Mutating an antibody Fv against an ABM domain-containing protein

The target was an ABM domain-containing protein from Pseudomonadota: MTAMNVVHMRVKPGKEDDYVRLHQEMDIRSMPGGRNFWLIRSGERSFVVVGEWDSLEAMANARPAMVANLDKLRPLLEDLGGGRGLTEPWSGEVSLHVKP

The starting Fv, numbered sequentially along each chain, was: VH: QVQLVESGGGLIQPGGSLRLSCAVSGFIFRIADMTWVRQAPGKGLEWVSVISWNGNTYYADSVVGRFTISRDNSKNTLYLQMNSLRAEDTAVYYCASDKFNLYSEYGLDYWGQGTLVTVSS VL: DIQMTQSPSTLSASVGDRVTITCRASQSIRHKLAWYQQKPGKAPKLLIYDASFLKSGVPSRFSGSGSGTEFTLTISSLQPDDFATYYCQQIYNYEKTTFGQGTKVDIK

The two are predicted to dock like this:
């Protein structure tokens, strides 16, 4: 069953282009079970990563690599506050997909 | 609501065996890494063992060869089989887990209330 | 194995005091350190992850700092609810994670 992750991050002032570039350089397609990945710019310094995966198990298998990617991003990221830290993530199975 | 509920503790003689269970609800167990942590009376926390979501197991040196961690994903249950028990295994045993999120740091977010194992003559 | 050494083992403090607890790792663990609070008869509670980020619902008087081998937990103005034992944990090697020995914070 298709699974997805959604991650909000805020980037330090002046680091927005470096943040986008670092994501472009990541070989996310090499992760088994990864399908599509989007980077949404939701504000000047606000970004949302959206990942689509073959299954929850594919996501679980990818977590060590994704945490290593977070370590690379850490210098560019601002604390979101309120105990959220550098990322505010959601993940789960897709319960409903409405196609046009 | 996340719940982790340990059971199976009790009084046992040295050299005996005991099996602990941890019943899990409130998150998707089959993709969670599951951990046992113990605490001897009046002492600090000691990591015991972890089982990954896909079944790989790792043990502290103090228990390797005597304890076996296992999971049953169909029952949302974590187990710890403890063999050749010693007095120094006397402790409260906690099950714990990190909250799974793909782009999130590891940390033991969820803890049970523990089950007491007493090993004495 | 990565050894975690906390100091002090015990401290006595009064309400309103600034409290500092130190954790040292036997090798670099970068920022992969968590802090836990435990009250008598209760399970530990995650306070701080990734060395410096407060878990949701943790009071802002708690702060964490450090990287590499030296880490500090600070309580800026001790409250009655803060008398507890505090543990650090390295998560650099999640497959063989280790805790510090603990620091008990007692009322003076």
């Amino acid at each position: 069953m298709t699974a997805m992750n959604v991650v909000h991050m805020r980037v330090k002032p002046g680091k927005e282009d470096d943040y986008v570039r670092l994501h472009q350089e990541m070989d996310i397609r090499s992760m088994p079970g990864g399908r599509n990945f989007w980077l949404i710019r939701s504000g000047e310094r606000s970004f949302v990563v959206v990942g689509e995966w073959d299954s929850l198990e594919a996501m679980a298998n990818a977590r060590p690599a994704m945490v290593a990617n977070l370590d690379k991003l850490r210098p560019l990221l601002e604390d979101l506050g309120g105990g959220r830290g550098l990322t505010e993530p959601w993940s789960g199975e897709v319960s409903l997909h409405v196609k046009p | 609501q996340v719940q982790l509920v340990e059971s199976g503790g009790g009084l046992i003689q040295p050299g005996g065996s005991l099996r602990l269970s941890c019943a899990v609800s409130g998150f998707i167990f089959r993709i969670a890494d599951m951990t046992w942590v113990r605490q001897a009376p009046g002492k600090g926390l000691e990591w015991v063992s972890v089982i990954s979501w896909n079944g790989n197991t790792y043990y502290a040196d103090s228990v390797v060869g005597r304890f076996t961690i296992s999971r049953d994903n169909s029952k949302n249950t974590l187990y710890l089989q403890m063999n050749s028990l010693r007095a120094e295994d006397t402790a409260v045993y906690y099950c714990a887990s990190d909250k799974f999120n793909l782009y999130s740091e590891y940390g033991l977010d969820y803890w049970g209330q523990g089950t007491l194992v007493t090993v004495s003559s | 194995d990565i050894q975690m050494t906390q100091s002090p083992s015990t401290l006595s403090a009064s309400v309103g005091d600034r409290v500092t607890i130190t954790c040292r790792a036997s090798q670099s663990i970068r920022h992969k350190l968590a802090w836990y609070q435990q009250k008598p008869g209760k399970a530990p509670k995650l306070l701080i992850y990734d060395a410096s980020f407060l878990k949701s619902g943790v009071p802002s008087r708690f702060s964490g700092s450090g990287s590499g081998t030296e880490f500090t937990l600070t309580i800026s103005s001790l409250q009655p609810d803060d008398f507890a034992t505090y543990y650090c944990q390295q998560i650099y090697n999640y497959e063989k994670t280790t805790f510090g020995q603990g620091t008990k914070v007692d009322i003076k």

Every structure and effect reported here was computed, not measured.

The first variant combined heavy I31H and Y103W, and its predicted hold on the target was far looser than that of the starting baseline. Heavy Ile31 had rested on target Leu56 and Ala60, while heavy Tyr103 had sat in a largely hydrophobic patch formed by target Val7, Met9, Met66, Asn69 and Leu70. The variant could not be placed reliably, so its contacts offered no explanation.

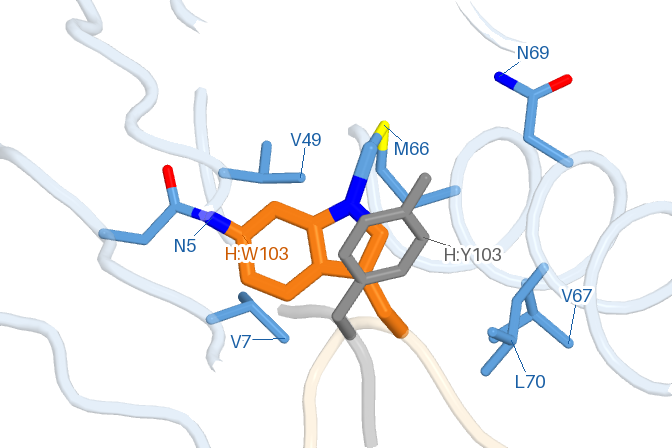
Heavy Y103W near target Val7, Met66 and Leu70, with the old side chain gray, the new one orange and target residues blue. Only one of the repeated predictions is pictured each time, with dashes for its possible hydrogen bonds; a bond that most other predictions lack is treated as absent in the text.

Heavy W53F, in CDR-H2, gave predicted binding superior to the baseline's. The tryptophan had lain against target Glu57, Ala60 and Asn61, and the smaller phenylalanine kept the last two. Heavy Phe100 and Leu102 each lost some packing as well, so the contacts did not explain the gain. The mutation was carried forward.

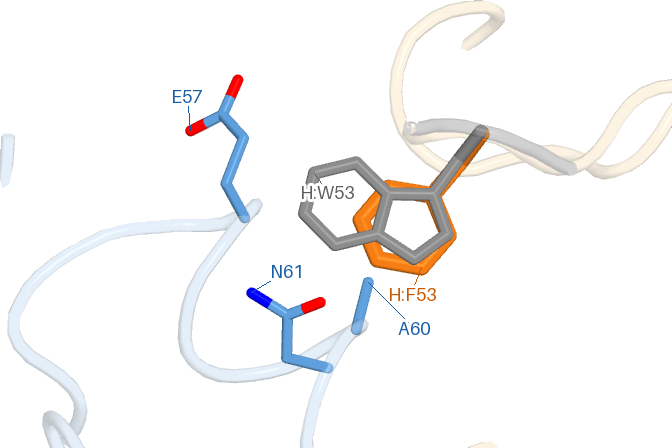
Heavy W53F beside target Glu57, Ala60 and Asn61.

For heavy Y103R with E105D, both in CDR-H3, the prediction was greatly reduced binding. Heavy Arg103 still touched target Val7 and Met66 but lost the tyrosine's contacts with Met9 and Leu70. Heavy Asp105 stayed against target Val67 and added a salt bridge to Arg63. Placing a charge in the hydrophobic patch may have cost more than that bridge returned, though the mutations were not separated.

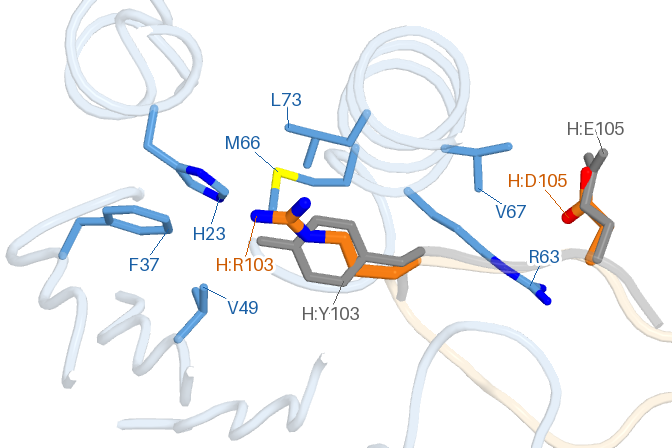
Heavy Y103R and E105D with target Arg63, Met66 and Val67.

Heavy L102Q with E105Y was computed to bind more tightly. Heavy Leu102 had packed against target Asn5, Met59, Arg63 and Met66. Glutamine lay against target Asn5, Trp53 and Met66, and formed hydrogen bonds to Asn5 and the Met59 backbone. Heavy Tyr105 covered target Arg63 as well as Val67, which the glutamate had already reached. The amide probably satisfied polar groups that leucine could not, while the ring offered a broader surface. Both mutations joined the baseline.

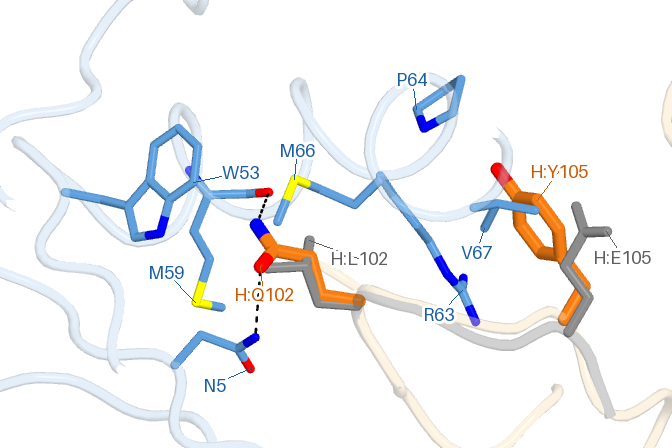
Heavy L102Q and E105Y among target Asn5, Trp53, Met59, Arg63 and Val67.

With heavy I28V and D98N, the modelled grip was much looser than the baseline's. Heavy Ile28 had only grazed target Leu56, Ser91 and Gly92, and valine brushed Leu56 alone. Heavy Asp98 had formed a salt bridge with target Arg63, whereas the neutral asparagine found no lasting partner. The lost charge pair seemed the likelier cause.

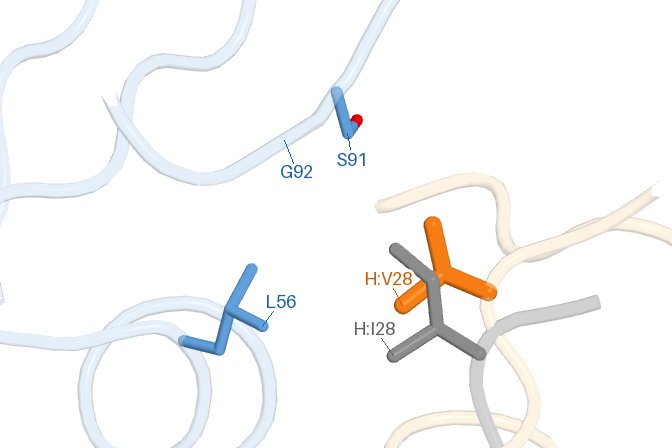
Heavy I28V near target Leu56, Ser91 and Gly92.

Set against the baseline, heavy Y105D was far inferior in predicted binding. Aspartate traded the ring's packing on target Arg63 and Val67 for a salt bridge to Arg63. Light His31 also lost its hydrogen bonds to target Asp71 and Arg74, and light Lys32 came close to the like charge of Arg74. The new bridge apparently could not make up for the missing ring and the disturbed light chain contacts.

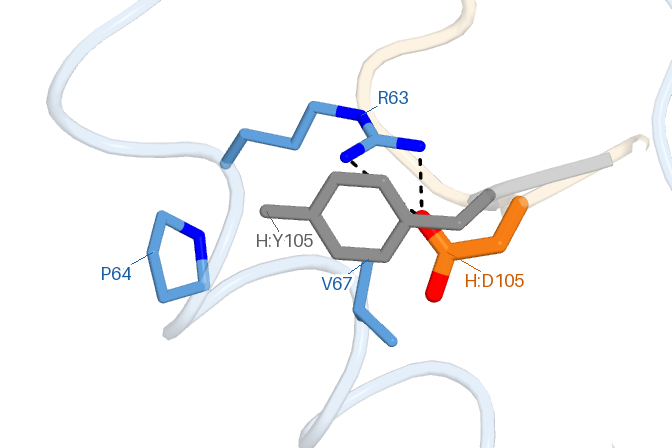
Heavy Y105D beside target Arg63, Pro64 and Val67.

The computed verdict on heavy F100S with Y105A was sharply reduced binding. Heavy Phe100 had spanned target Met59, Ala60, Arg63 and Ser91, and serine held none of them. Heavy Ala105 made only a backbone hydrogen bond with target Arg63. The binder shifted, and heavy Asn101 and Gln102 lost their hydrogen bonds to target Thr87 and Asn5, respectively. One or both rings probably helped to seat the loop.

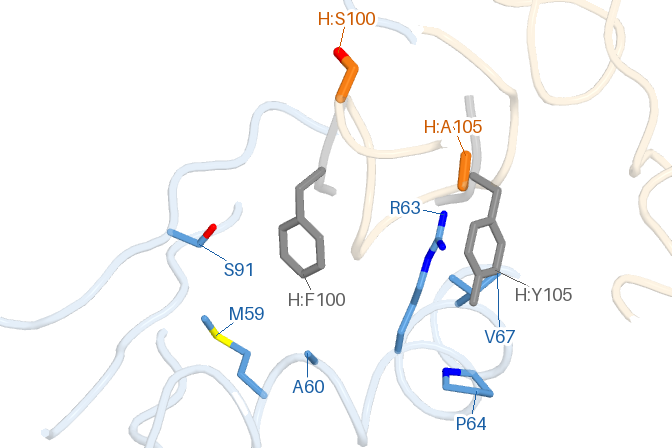
Heavy F100S and Y105A with target Met59, Ala60, Arg63, Val67 and Ser91.

Pairing heavy Y103L with light Y49K gave much weaker computed binding. Leucine kept target Val7, Met66 and Leu70 and made a backbone hydrogen bond with Thr87, but no longer reached Met9. In the framework, light Tyr49 had hydrogen-bonded to the backbone of target Arg84 and Gly85, while lysine made no persistent contact. Either the less complete filling of the patch or the release of that target loop could have been responsible.

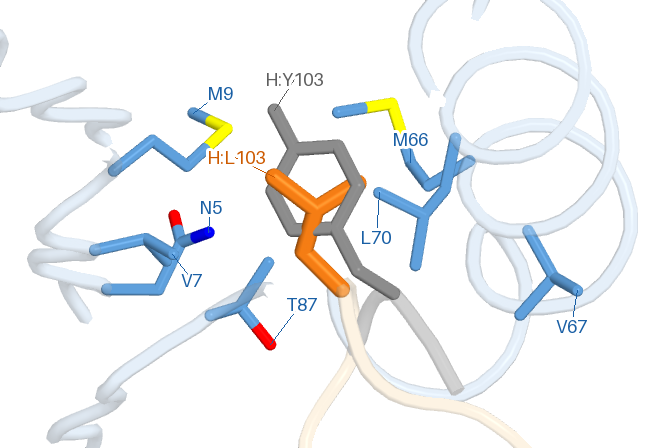
Heavy Y103L among target Val7, Met9, Met66, Leu70 and Thr87.

The variant carrying heavy R30N and light F53K was expected to hold the target far more loosely than the baseline did. Heavy Arg30 had formed salt bridges with target Glu57 and Glu93, and asparagine lost both. Light Phe53 had rested on target Asp79, Gly85 and Leu86. Lysine kept Leu86 and paired with Asp79, but one new charge pair seemingly did not replace two others and an aromatic face.

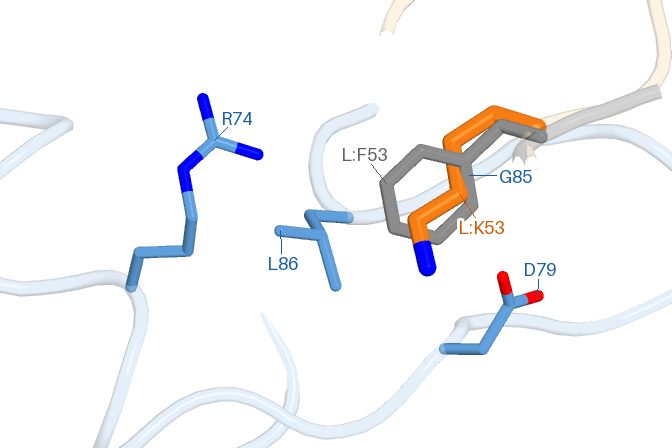
Light F53K near target Asp79, Gly85 and Leu86.

Heavy Y103K alone was predicted to be markedly inferior to the baseline. Lysine retained target Val7 and Leu70 but gave up Met9, Met66 and Thr87. This single mutation showed that the position mattered in its own right, probably because a slender, charged side chain covers a hydrophobic patch poorly and is costly to remove from water.

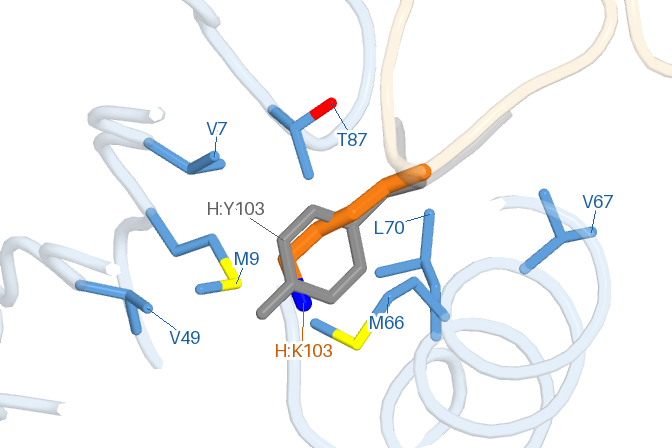
Heavy Y103K with target Val7, Met9, Met66, Leu70 and Thr87.

For heavy Q102Y, the prediction was reduced binding. Tyrosine packed against target Asn5, Trp53, Met59 and Met66, but made neither of the glutamine's hydrogen bonds, to Asn5 and the Met59 backbone. This suggested that well-placed polar groups were worth more here than bulk.

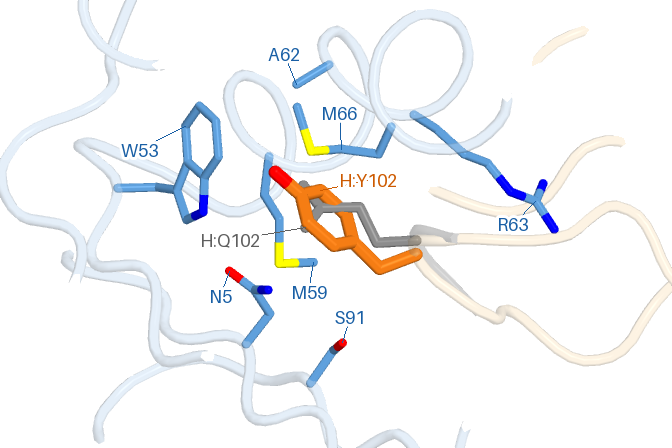
Heavy Q102Y beside target Asn5, Trp53, Met59 and Met66.

Heavy Q102F with Y105P was computed to bind far more weakly. Phenylalanine touched more of the target than glutamine had, including Ala62 and Arg63, but its ring could not supply the amide's hydrogen bonds. Proline exchanged the tyrosine's packing on target Arg63 and Val67 for contact with Leu70 and a backbone hydrogen bond with Arg63. Heavy Tyr103 gained contacts, while heavy Asn101 lost its bond to target Thr87. The added packing apparently did not offset what was lost.

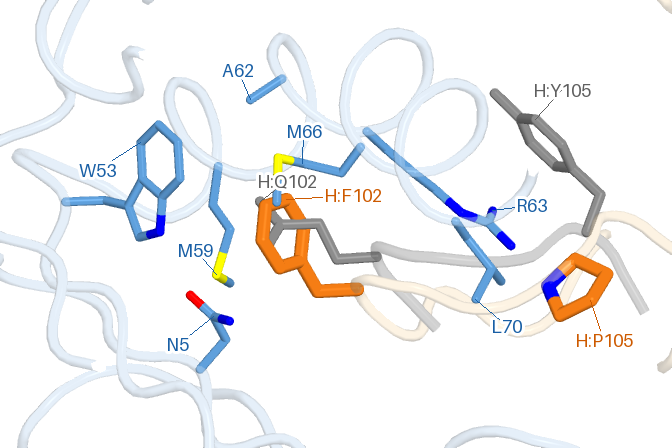
Heavy Q102F and Y105P among target Asn5, Met59, Arg63, Met66 and Leu70.

Judged against the baseline, heavy Y105Q with light D50Q had a much looser predicted hold. Heavy Gln105 kept target Val67 but not Arg63, and the salt bridge from light Asp50 to target Arg74 became a hydrogen bond from a neutral amide. Heavy Gln102 also lost its bond to target Asn5, and light His31 its bond to Arg74. Both mutations may have contributed.

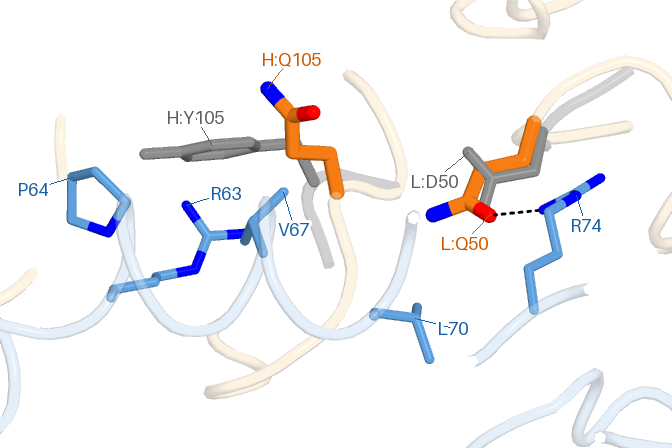
Heavy Y105Q and light D50Q with target Arg63, Val67 and Arg74.

Heavy Q102R with light H31Q was far inferior to the baseline in modelled binding. Arginine touched target Asn5 and Met59 without the glutamine's hydrogen bonds, and neighboring heavy Asn101 came away from target Thr87 and Pro89. Light Gln31 kept the histidine's bond to target Asp71 and its packing on Arg74, but not the bond to Arg74. A long cation near target Arg63 may have unsettled CDR-H3, although its effect was not isolated.

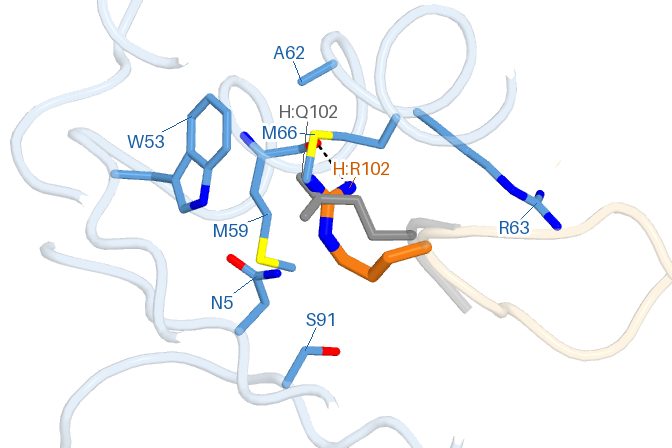
Heavy Q102R near target Asn5, Trp53, Met59 and Arg63.

The computed verdict on heavy L108F with light K32Y was improved binding. Light Lys32 had formed a salt bridge with target Asp71. Tyrosine held that partner through a hydrogen bond and added packing on target Val67, though light Tyr49 lost its bond to the target Gly85 backbone. Heavy position 108 had no stable target contact before or after. The tyrosine was the more visible explanation, but an indirect effect of heavy Phe108 remained possible. Both mutations were kept.

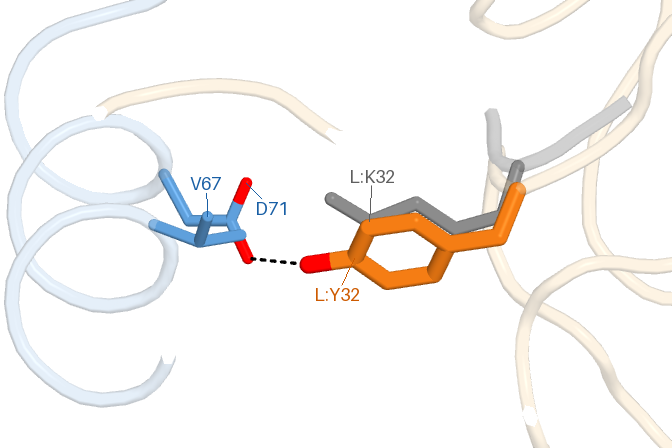
Light K32Y beside target Val67 and Asp71.

That variant was the best overall, carrying heavy W53F, L102Q, E105Y and L108F together with light K32Y. Its interface was modelled with confidence, and its predicted binding was far better than the starting design's. Its sequence was: VH: QVQLVESGGGLIQPGGSLRLSCAVSGFIFRIADMTWVRQAPGKGLEWVSVISFNGNTYYADSVVGRFTISRDNSKNTLYLQMNSLRAEDTAVYYCASDKFNQYSYYGFDYWGQGTLVTVSS VL: DIQMTQSPSTLSASVGDRVTITCRASQSIRHYLAWYQQKPGKAPKLLIYDASFLKSGVPSRFSGSGSGTEFTLTISSLQPDDFATYYCQQIYNYEKTTFGQGTKVDIK

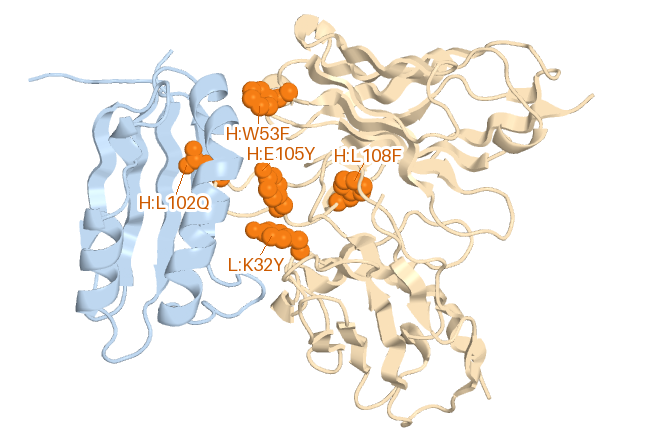
The whole final complex, with the target pale blue, the binder pale orange and side chains that differ from the start as orange spheres.

The predictions favored an interface centered on CDR-H3. Single mutations supported tyrosine at heavy 103 over target Val7, Met9, Met66 and Leu70, glutamine at heavy 102 bonding to target Asn5 and the Met59 backbone, and tyrosine at heavy 105 across target Arg63 and Val67. They also favored phenylalanine over tryptophan at heavy 53.

Paired mutations gave less direct support to the aromatic residues heavy Phe100 and light Tyr32, Tyr49 and Phe53, and to hydrogen bonding by light His31. They likewise favored keeping the charge pairs of heavy Arg30 with target Glu57 and Glu93, heavy Asp98 with target Arg63, and light Asp50 with target Arg74. The predictions disfavored a positive charge at heavy 103, bulk in place of hydrogen bonds at heavy 102, and giving up the ring at heavy 105, even in exchange for a salt bridge.